The target is the energy transducer TonB from Dysgonomonas.

Target sequence: MRSMFFYLFFYIAIICNAQTNGNVLITTEPMPTYPGGESALYSFIEKNLEYPKSVQKQGIEGQVVVQFNIAPNGEVVNVRIKEGLESSCDSAVVRMVKMMPKWIPVNKNRLSDEFTLPVIFKLKSE

Starting nanobody, numbered sequentially along the chain: QVQLQESGGGLVQAGGSLRLSCAASGSISSVYAMGWYRQAPGKEREFVAAISFIGMTNYADSVKGRFTISRDNAKNTVYLQMNSLKPEDTAVYYCAVRLSEESPEVYWGQGTQVTVSS

A model of the two together, with the target as the first chain:
């Protein structure tokens, strides 16, 4: 319900852009949403990200930045690495993103704008 | 009450770089989304970039590849790295935040001037 409300405000703000301040972050961007919100997306990443043991043993930490679009049917498409860390980490991130459930799309007729998601590889303390 | 403190604006030559920052403070526990809008004289305010709590980003087409948004969740601070600046980027840049995914309320900064000379 509130996600629907947020997307409605986004459309209204874009339409109003021609008259006044035109746009605000108040639900203002028509963006697909992950089912269950960002907390569910965070939990999905935490549960499904594979941190390769060989990379862990090398003490390699860092960030992989992945990009993708959401198709009109909610599927994640066009998955690619924008900024890599290490090839096995990069591959693990691509596999994880491709495992995502269908997102809730905004526009049934076209791809979403490109999403950029950072994924953090961090060793446990000690 | 949410307070937004913007900094980093200024005058720069075309092709140069600037880094904006905006710290959110007050009676807040976390900030769901943070972003930047801009408004040139005589024009409507337009979206520049936004970043969610987990770091997912979105950019206006006019700035893709040149601007990078990032955030520090511990400091409730958003940054905008602006590279390859063009005169058309000249505007007042406004920080904007939403405190929760459920609430439509947006809090705005006072703005910081960015001027790109040709």
């Amino acid at each position: 319900m509130r996600s629907m409300f947020f997307y409605l405000f986004f459309y209204i703000a874009i339409i109003c852009n021609a008259q006044t301040n035109g746009n605000v972050l108040i639900t203002t961007e028509p963006m697909p949403t992950y089912p269950g919100g960002e907390s569910a997306l965070y939990s999905f990443i935490e549960k499904n990200l594979e941190y390769p043991k060989s990379v862990q043993k090398q003490g390699i930490e860092g960030q992989v930045v992945v990009q993708f679009n959401i198709a009109p049917n909610g599927e994640v498409v066009n998955v690619r690495i924008k900024e890599g860390l290490e090839s096995s980490c990069d591959s693990a991130v691509v596999r994880m993103v491709k495992m995502m459930p269908k997102w809730i799309p905004v526009n049934k007729n076209r791809l979403s704008d490109e999403f950029t998601l950072p994924v953090i590889f961090k060793l446990k303390s000690e | 009450q949410v307070q937004l403190q913007e900094s980093g604006g200024g005058l720069v030559q075309a092709g140069g770089s600037l880094r904006l920052s905006c710290a959110a403070s007050g009676s807040i526990s976390s900030v769901y989304a943070m972003g930047w809008y801009r408004q040139a004289p005589g024009k409507e305010r337009e979206f520049v970039a936004a970043i969610s709590f987990i770091g997912m980003t979105n950019y206006a087409d006019s700035v893709k590849g040149r601007f990078t948004i990032s955030r520090d969740n511990a400091k409730n601070t958003v940054y905008l790295q602006m590279n390859s600046l063009k005169p058309e980027d000249t505007a007042v840049y406004y920080c904007a935040v939403r405190l929760s995914e459920e609430s439509p309320e947006v809090y705005w900064g006072q703005g910081t001037q960015v001027t790109v000379s040709s």

All structures and outcomes here were computed by a structure prediction model, and none has been tested experimentally.

## Candidate 1: E105->D

With E105->D in the binder's CDR3, the nanobody was expected to bind about as tightly as before. The edit kept the negative charge on a shorter side chain. The model could not place either version reliably on the target, so there were no contacts to compare. The starting sequence remained the working design.

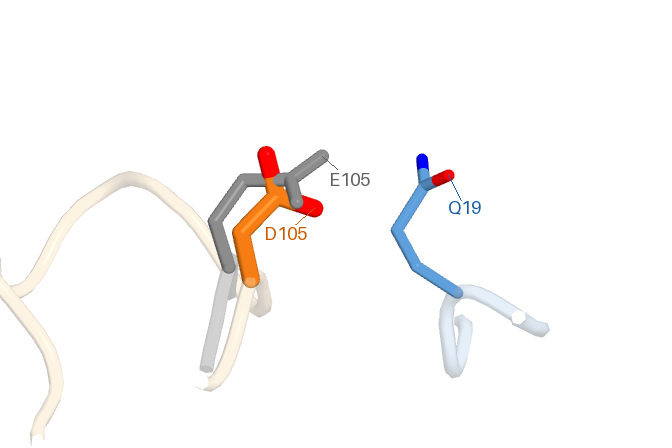
E105->D near target Q19, with the old binder laid onto the new pose; close-ups show the old side chain in gray, the new in orange and target residues in blue. These views use one predicted model apiece and draw its polar contacts as dashes; the text follows the consensus of the predictions, so the two can differ.

## Candidate 2: Y32->R

For Y32->R in CDR1, the model expected binding to hold roughly level. Trading an aromatic ring for a flexible, positively charged side chain left the binder's position just as uncertain, and the edit was dropped.

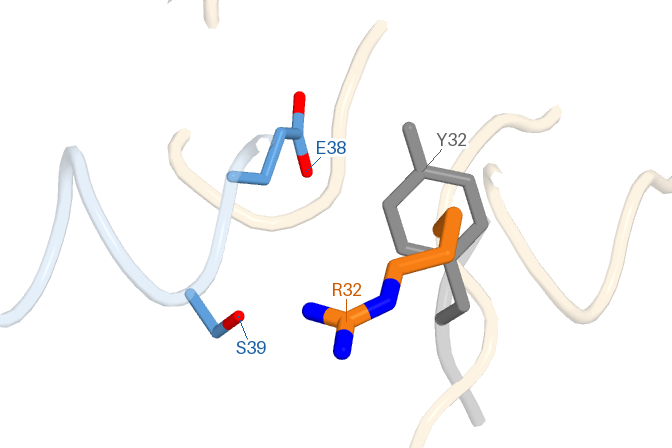
Y32->R with target E38 and S39.

## Candidate 3: E102->T

On E102->T in CDR3, predicted binding stayed about where it was. A small polar residue replaced a negative charge, but no dependable binding mode emerged. The working design was unchanged.

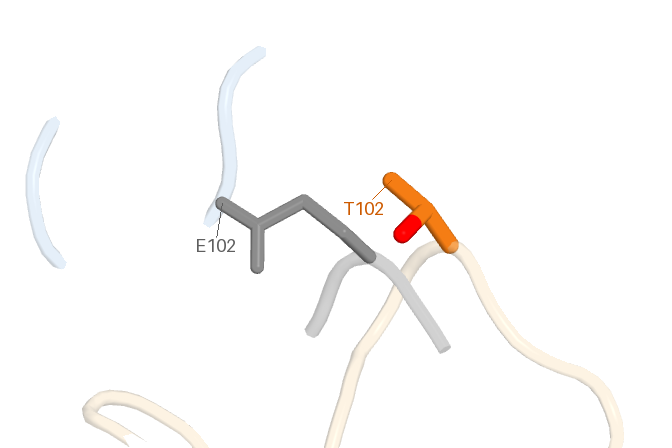
E102->T, with the old binder laid onto the new pose and no target residue close enough to draw.

## Candidate 4: S103->I

S103->I was tried in CDR3, and binding held about steady, per the model. Isoleucine offered a greasy surface in place of a hydroxyl, yet the binder still found no definite site. This edit was also left behind.

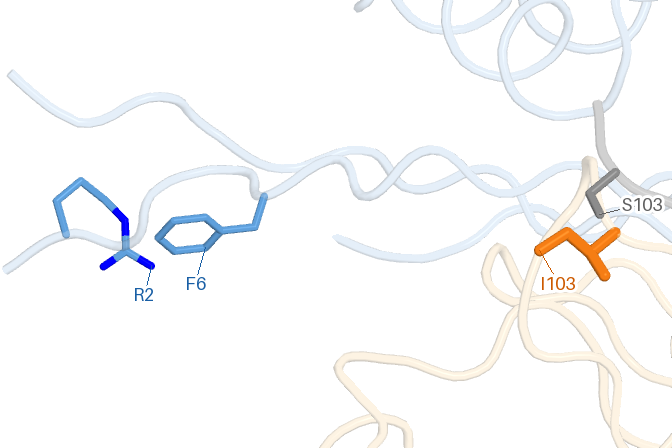
S103->I with target R2 and F6.

## Candidate 5: N58->R

With N58->R in CDR2, the binder was expected to bind more tightly, and it took up a credible pose for the first time. The arginine formed salt bridges with target E29 and D113, hydrogen-bonded to the E29 backbone, and lay against D113 and F115. Its reach and positive charge probably suited this acidic patch in a way that the short, neutral asparagine could not. This became the working design.

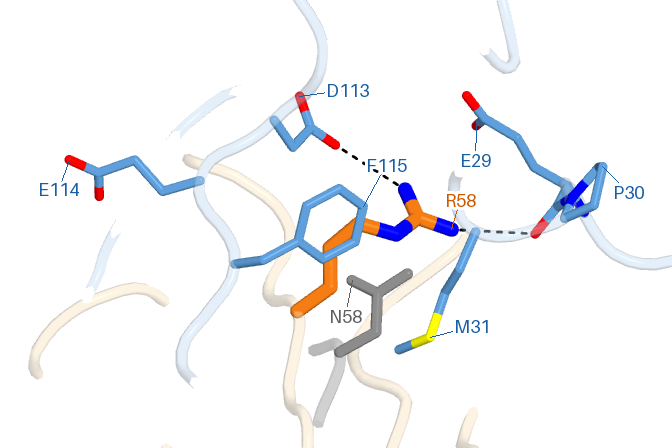
N58->R with target E29, P30, M31, D113, E114 and F115.

## Candidate 6: R58->G

For R58->G, the model expected binding to fall. Glycine had no side chain to pair with target E29 and D113 or to cover F115, and the pose became uncertain again. That supported reading the arginine as an anchor, and R58 stayed.

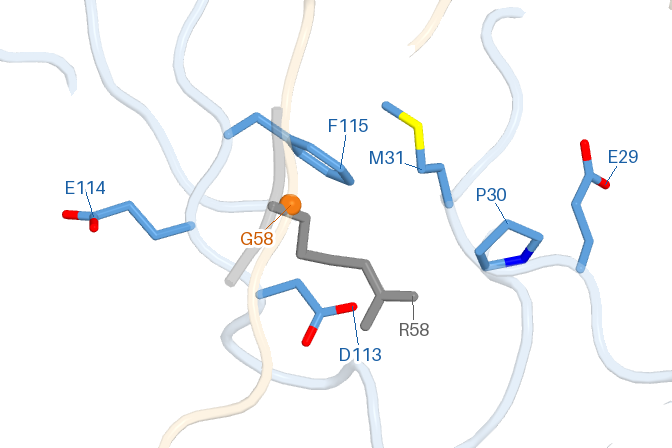
R58->G with target E29, P30, M31, D113, E114 and F115.

## Candidate 7: T57->S

On T57->S in CDR2, predicted binding went up. Both residues made a main-chain hydrogen bond to the backbone of T116, on a target strand, so the visible gains lay elsewhere. As the pose shifted, the binder's framework Y37 moved from target T28 to I26, binder M56 reached target L41, and binder R58 picked up target M31. Losing threonine's methyl group may have let the loop settle more comfortably against the strand. S57 joined R58 in the working design.

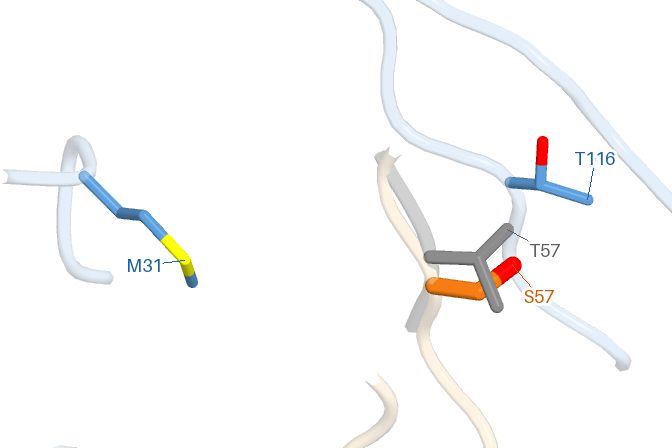
T57->S with target M31 and T116.

## Candidate 8: R58->G

R58->G was tried again, now alongside S57, and binding dropped sharply, per the model. Here the arginine had formed a salt bridge with target E29 and rested on M31, D113 and F115. Without it the model could no longer locate the binder with confidence, so the serine evidently could not make up for its loss. R58 was retained.

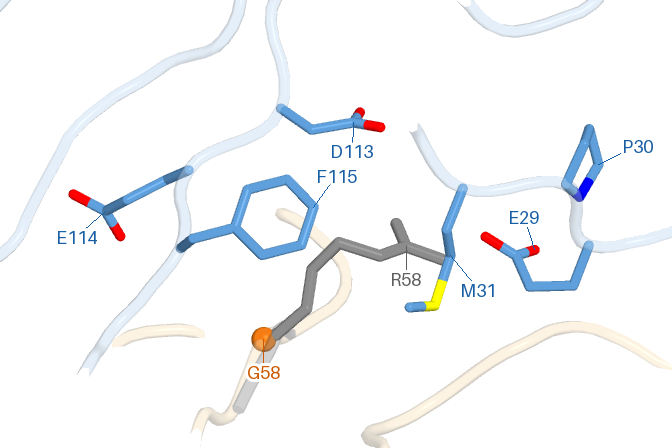
R58->G, laid onto the earlier design's pose, with target E29, P30, M31, D113, E114 and F115.

## Candidate 9: S52->T

With S52->T in CDR2, the binder was expected to bind more tightly. Serine had hydrogen-bonded to E38 on a target helix, and threonine kept that bond while also nestling against target M31 and E38. The pose shifted, and binder M56 lost touch with target L41 and L117. The extra methyl probably added useful packing without sacrificing the hydroxyl. T52 was carried forward.

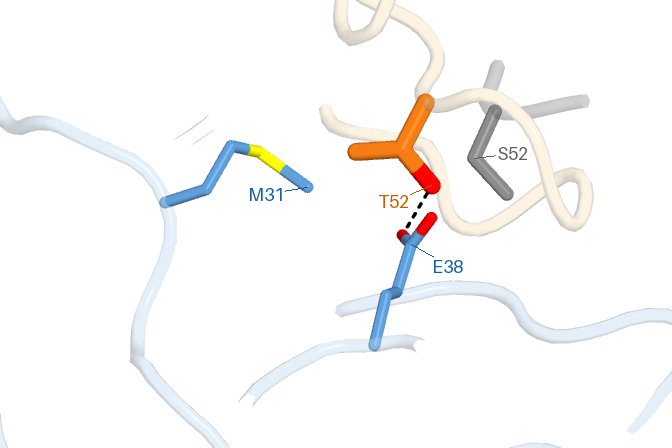
S52->T with target M31 and E38.

## Candidate 10: G55->A

For G55->A in CDR2, the model expected binding to fall. Glycine had only grazed target T116 and P118, whereas alanine pressed on P118. In the shifted pose binder M56 regained target L41 and L117, but binder I54 lost a backbone hydrogen bond to target E38. The added contacts did not pay, perhaps because the loop needed glycine's small size or backbone freedom here. The working design kept G55.

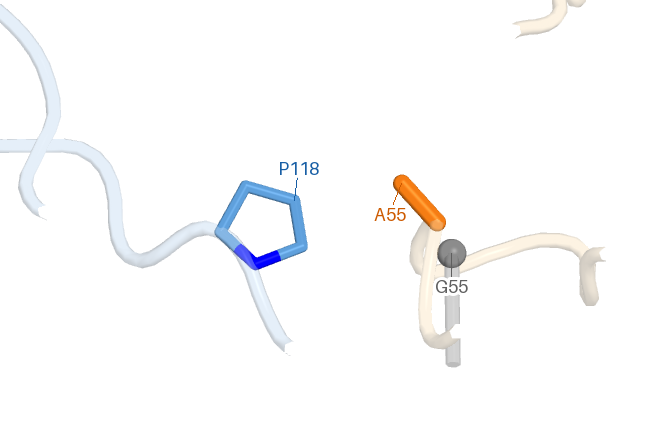
G55->A with target P118.

## Candidate 11: M56->L

On M56->L in CDR2, predicted binding went up. Methionine had touched target M31, P32, W103 and F115. Leucine gave up M31 and P32, kept both aromatic partners and added L117. The pose adjusted, bringing binder Y37 against target T27. A branched, less flexible side chain plausibly fitted this hydrophobic patch more snugly. L56 entered the working design.

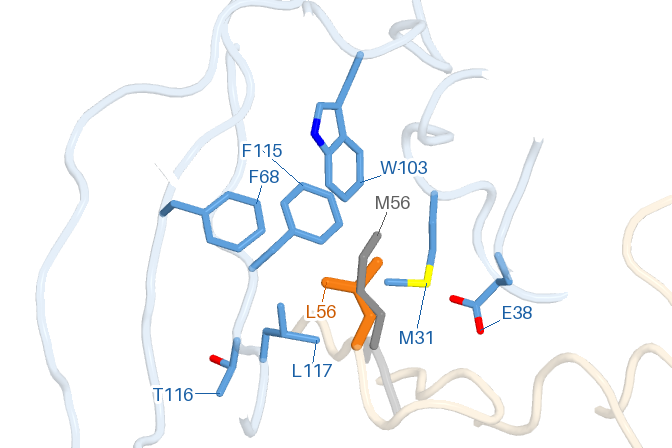
M56->L with target M31, E38, F68, W103, F115, T116 and L117.

## Candidate 12: I54->Y

I54->Y was tried in CDR2, and binding dropped, per the model. Isoleucine had sat against the target helix at E38, L41 and Y42. Tyrosine kept E38 and Y42 and gained a backbone hydrogen bond to Y42, but lost L41. The binder also moved, so that its Y37 lost contact with target I26 and T27, including a hydrogen bond to the T27 backbone. The ring was probably too bulky to sit as isoleucine had, and I54 stayed.

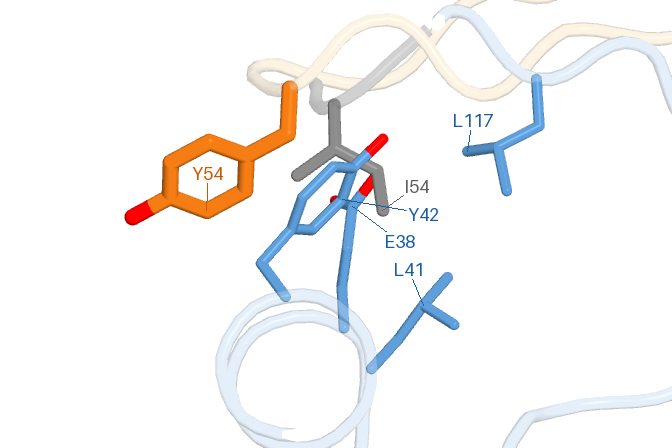
I54->Y with target E38, L41, Y42 and L117.

## Candidate 13: S57->L

With S57->L, the binder was expected to bind far less tightly. Serine's backbone had paired with that of target T116, whereas the leucine variant could not be placed reliably at all. Leucine has the same main-chain groups, so the likely trouble was its larger, nonpolar side chain interfering with that close approach. S57 was kept.

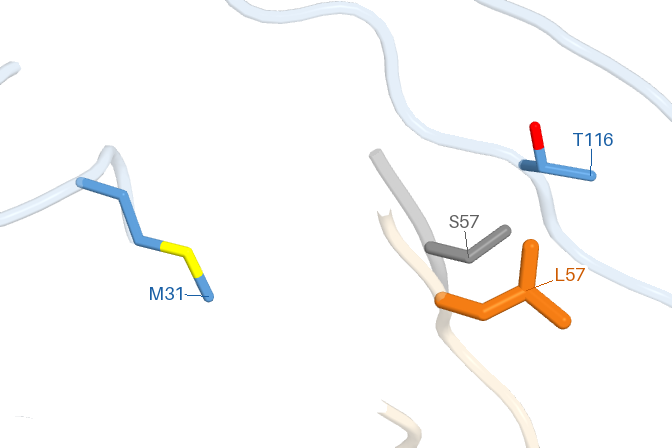
S57->L with target M31 and T116.

## Candidate 14: G55->L

For G55->L, the model expected binding to fall steeply. Glycine had skimmed target T116, L117 and P118. Leucine leaned on P118, the pose shifted, and binder Y37 lost its hold on target I26 and T27. Taken with the milder setback for alanine, this suggested a space so tight that the penalty grew with side-chain size. G55 remained.

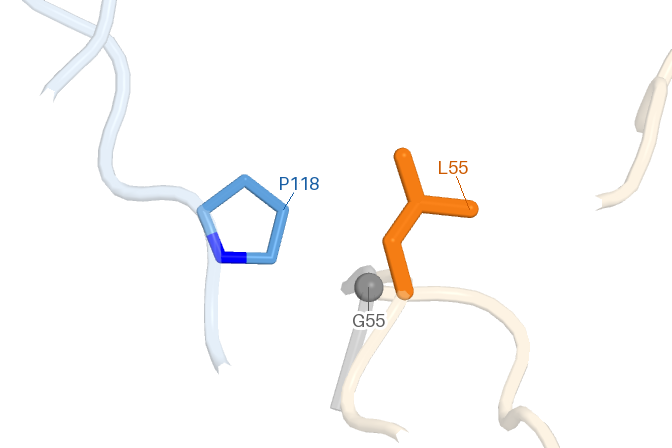
G55->L with target P118.

## Candidate 15: S57->T

On S57->T, which restored the original residue, predicted binding went down sharply. Threonine preserved the main-chain pairing with target T116 and even added a hydrogen bond to that residue's backbone, though the pose shifted. These contacts did not explain the loss. Still, serine had now outperformed threonine in two backgrounds, and leucine as well, which pointed to little tolerance for bulk. The working design kept S57.

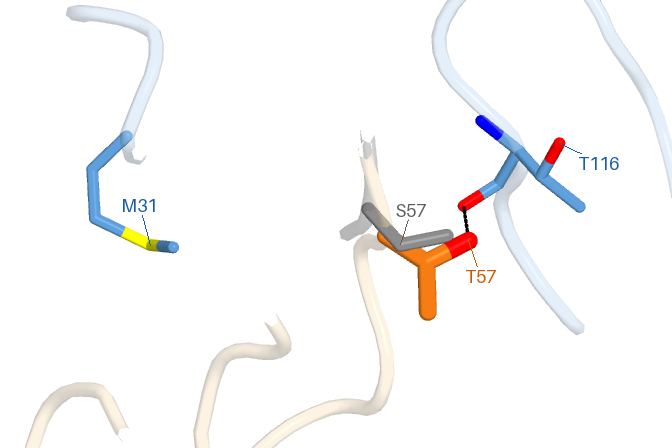
S57->T with target M31 and T116.

## Candidate 16: R58->D

R58->D was tried, and binding dropped a long way, per the model. By this stage the arginine formed a salt bridge with target D113 and lay against M31, D113 and F115, despite the like charge of target R110 nearby. Aspartate still touched M31 and F115 but lost D113. As the pose moved, binder Y37 lost its contact with target I26 and its hydrogen bond to the T27 backbone. A short, negative side chain was probably a poor match for this acidic neighbourhood, and R58 stayed.

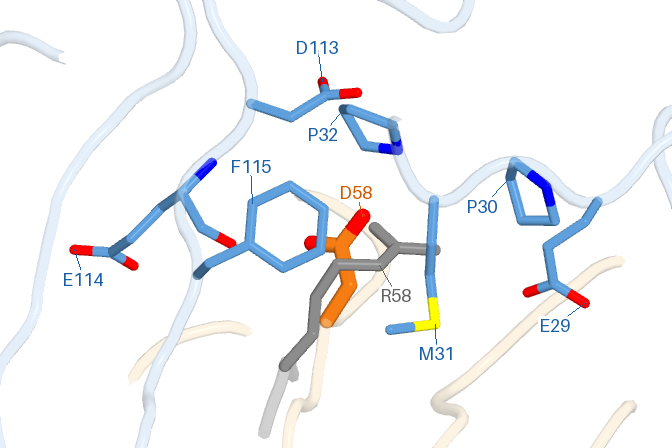
R58->D with target E29, P30, M31, P32, D113, E114 and F115.

## What the predictions favor

The best design carried S52->T/M56->L/T57->S/N58->R, all in CDR2. It was predicted to bind far better than the starting nanobody, with moderate confidence in the modelled interface.

Final sequence: QVQLQESGGGLVQAGGSLRLSCAASGSISSVYAMGWYRQAPGKEREFVAAITFIGLSRYADSVKGRFTISRDNAKNTVYLQMNSLKPEDTAVYYCAVRLSEESPEVYWGQGTQVTVSS

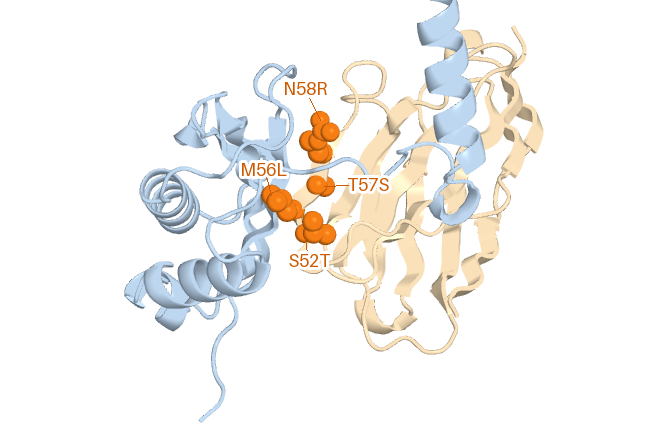
The whole final complex, with the target in pale blue, the binder in pale orange and side chains that differ from the start as orange spheres.

The predictions favored an interface carried mainly by CDR2. At binder position 58 they called for a long, positive side chain, with arginine pairing with target D113 and covering M31 and F115. Position 56 suited a branched hydrophobic residue, leucine, against target W103, F115 and L117. Position 57 did best with a small serine whose backbone paired with target T116, and position 55 with glycine beside target P118. Along the target helix, the model preferred threonine at binder position 52, which both touched and hydrogen-bonded to E38, and isoleucine at 54 against E38, L41 and Y42.

Outside CDR2, binder Y37 held target I26 and T27, a contact lost in several weaker candidates. Binder Y32 touched target E38, while binder E101 touched target G37 and hydrogen-bonded to the E38 backbone. Binder D61 sat near the like charge of target D113. None of these binder positions was varied once a pose had emerged, so their preferred side chains remain open.

The changes to avoid, on these predictions, were losing or reversing the charge at binder position 58, adding a side chain at 55, going larger than serine at 57, and placing a bulky ring such as tyrosine at 54. An extra contact or hydrogen bond was not enough by itself, and the favored edits appeared to be those that let the whole loop fit against the target.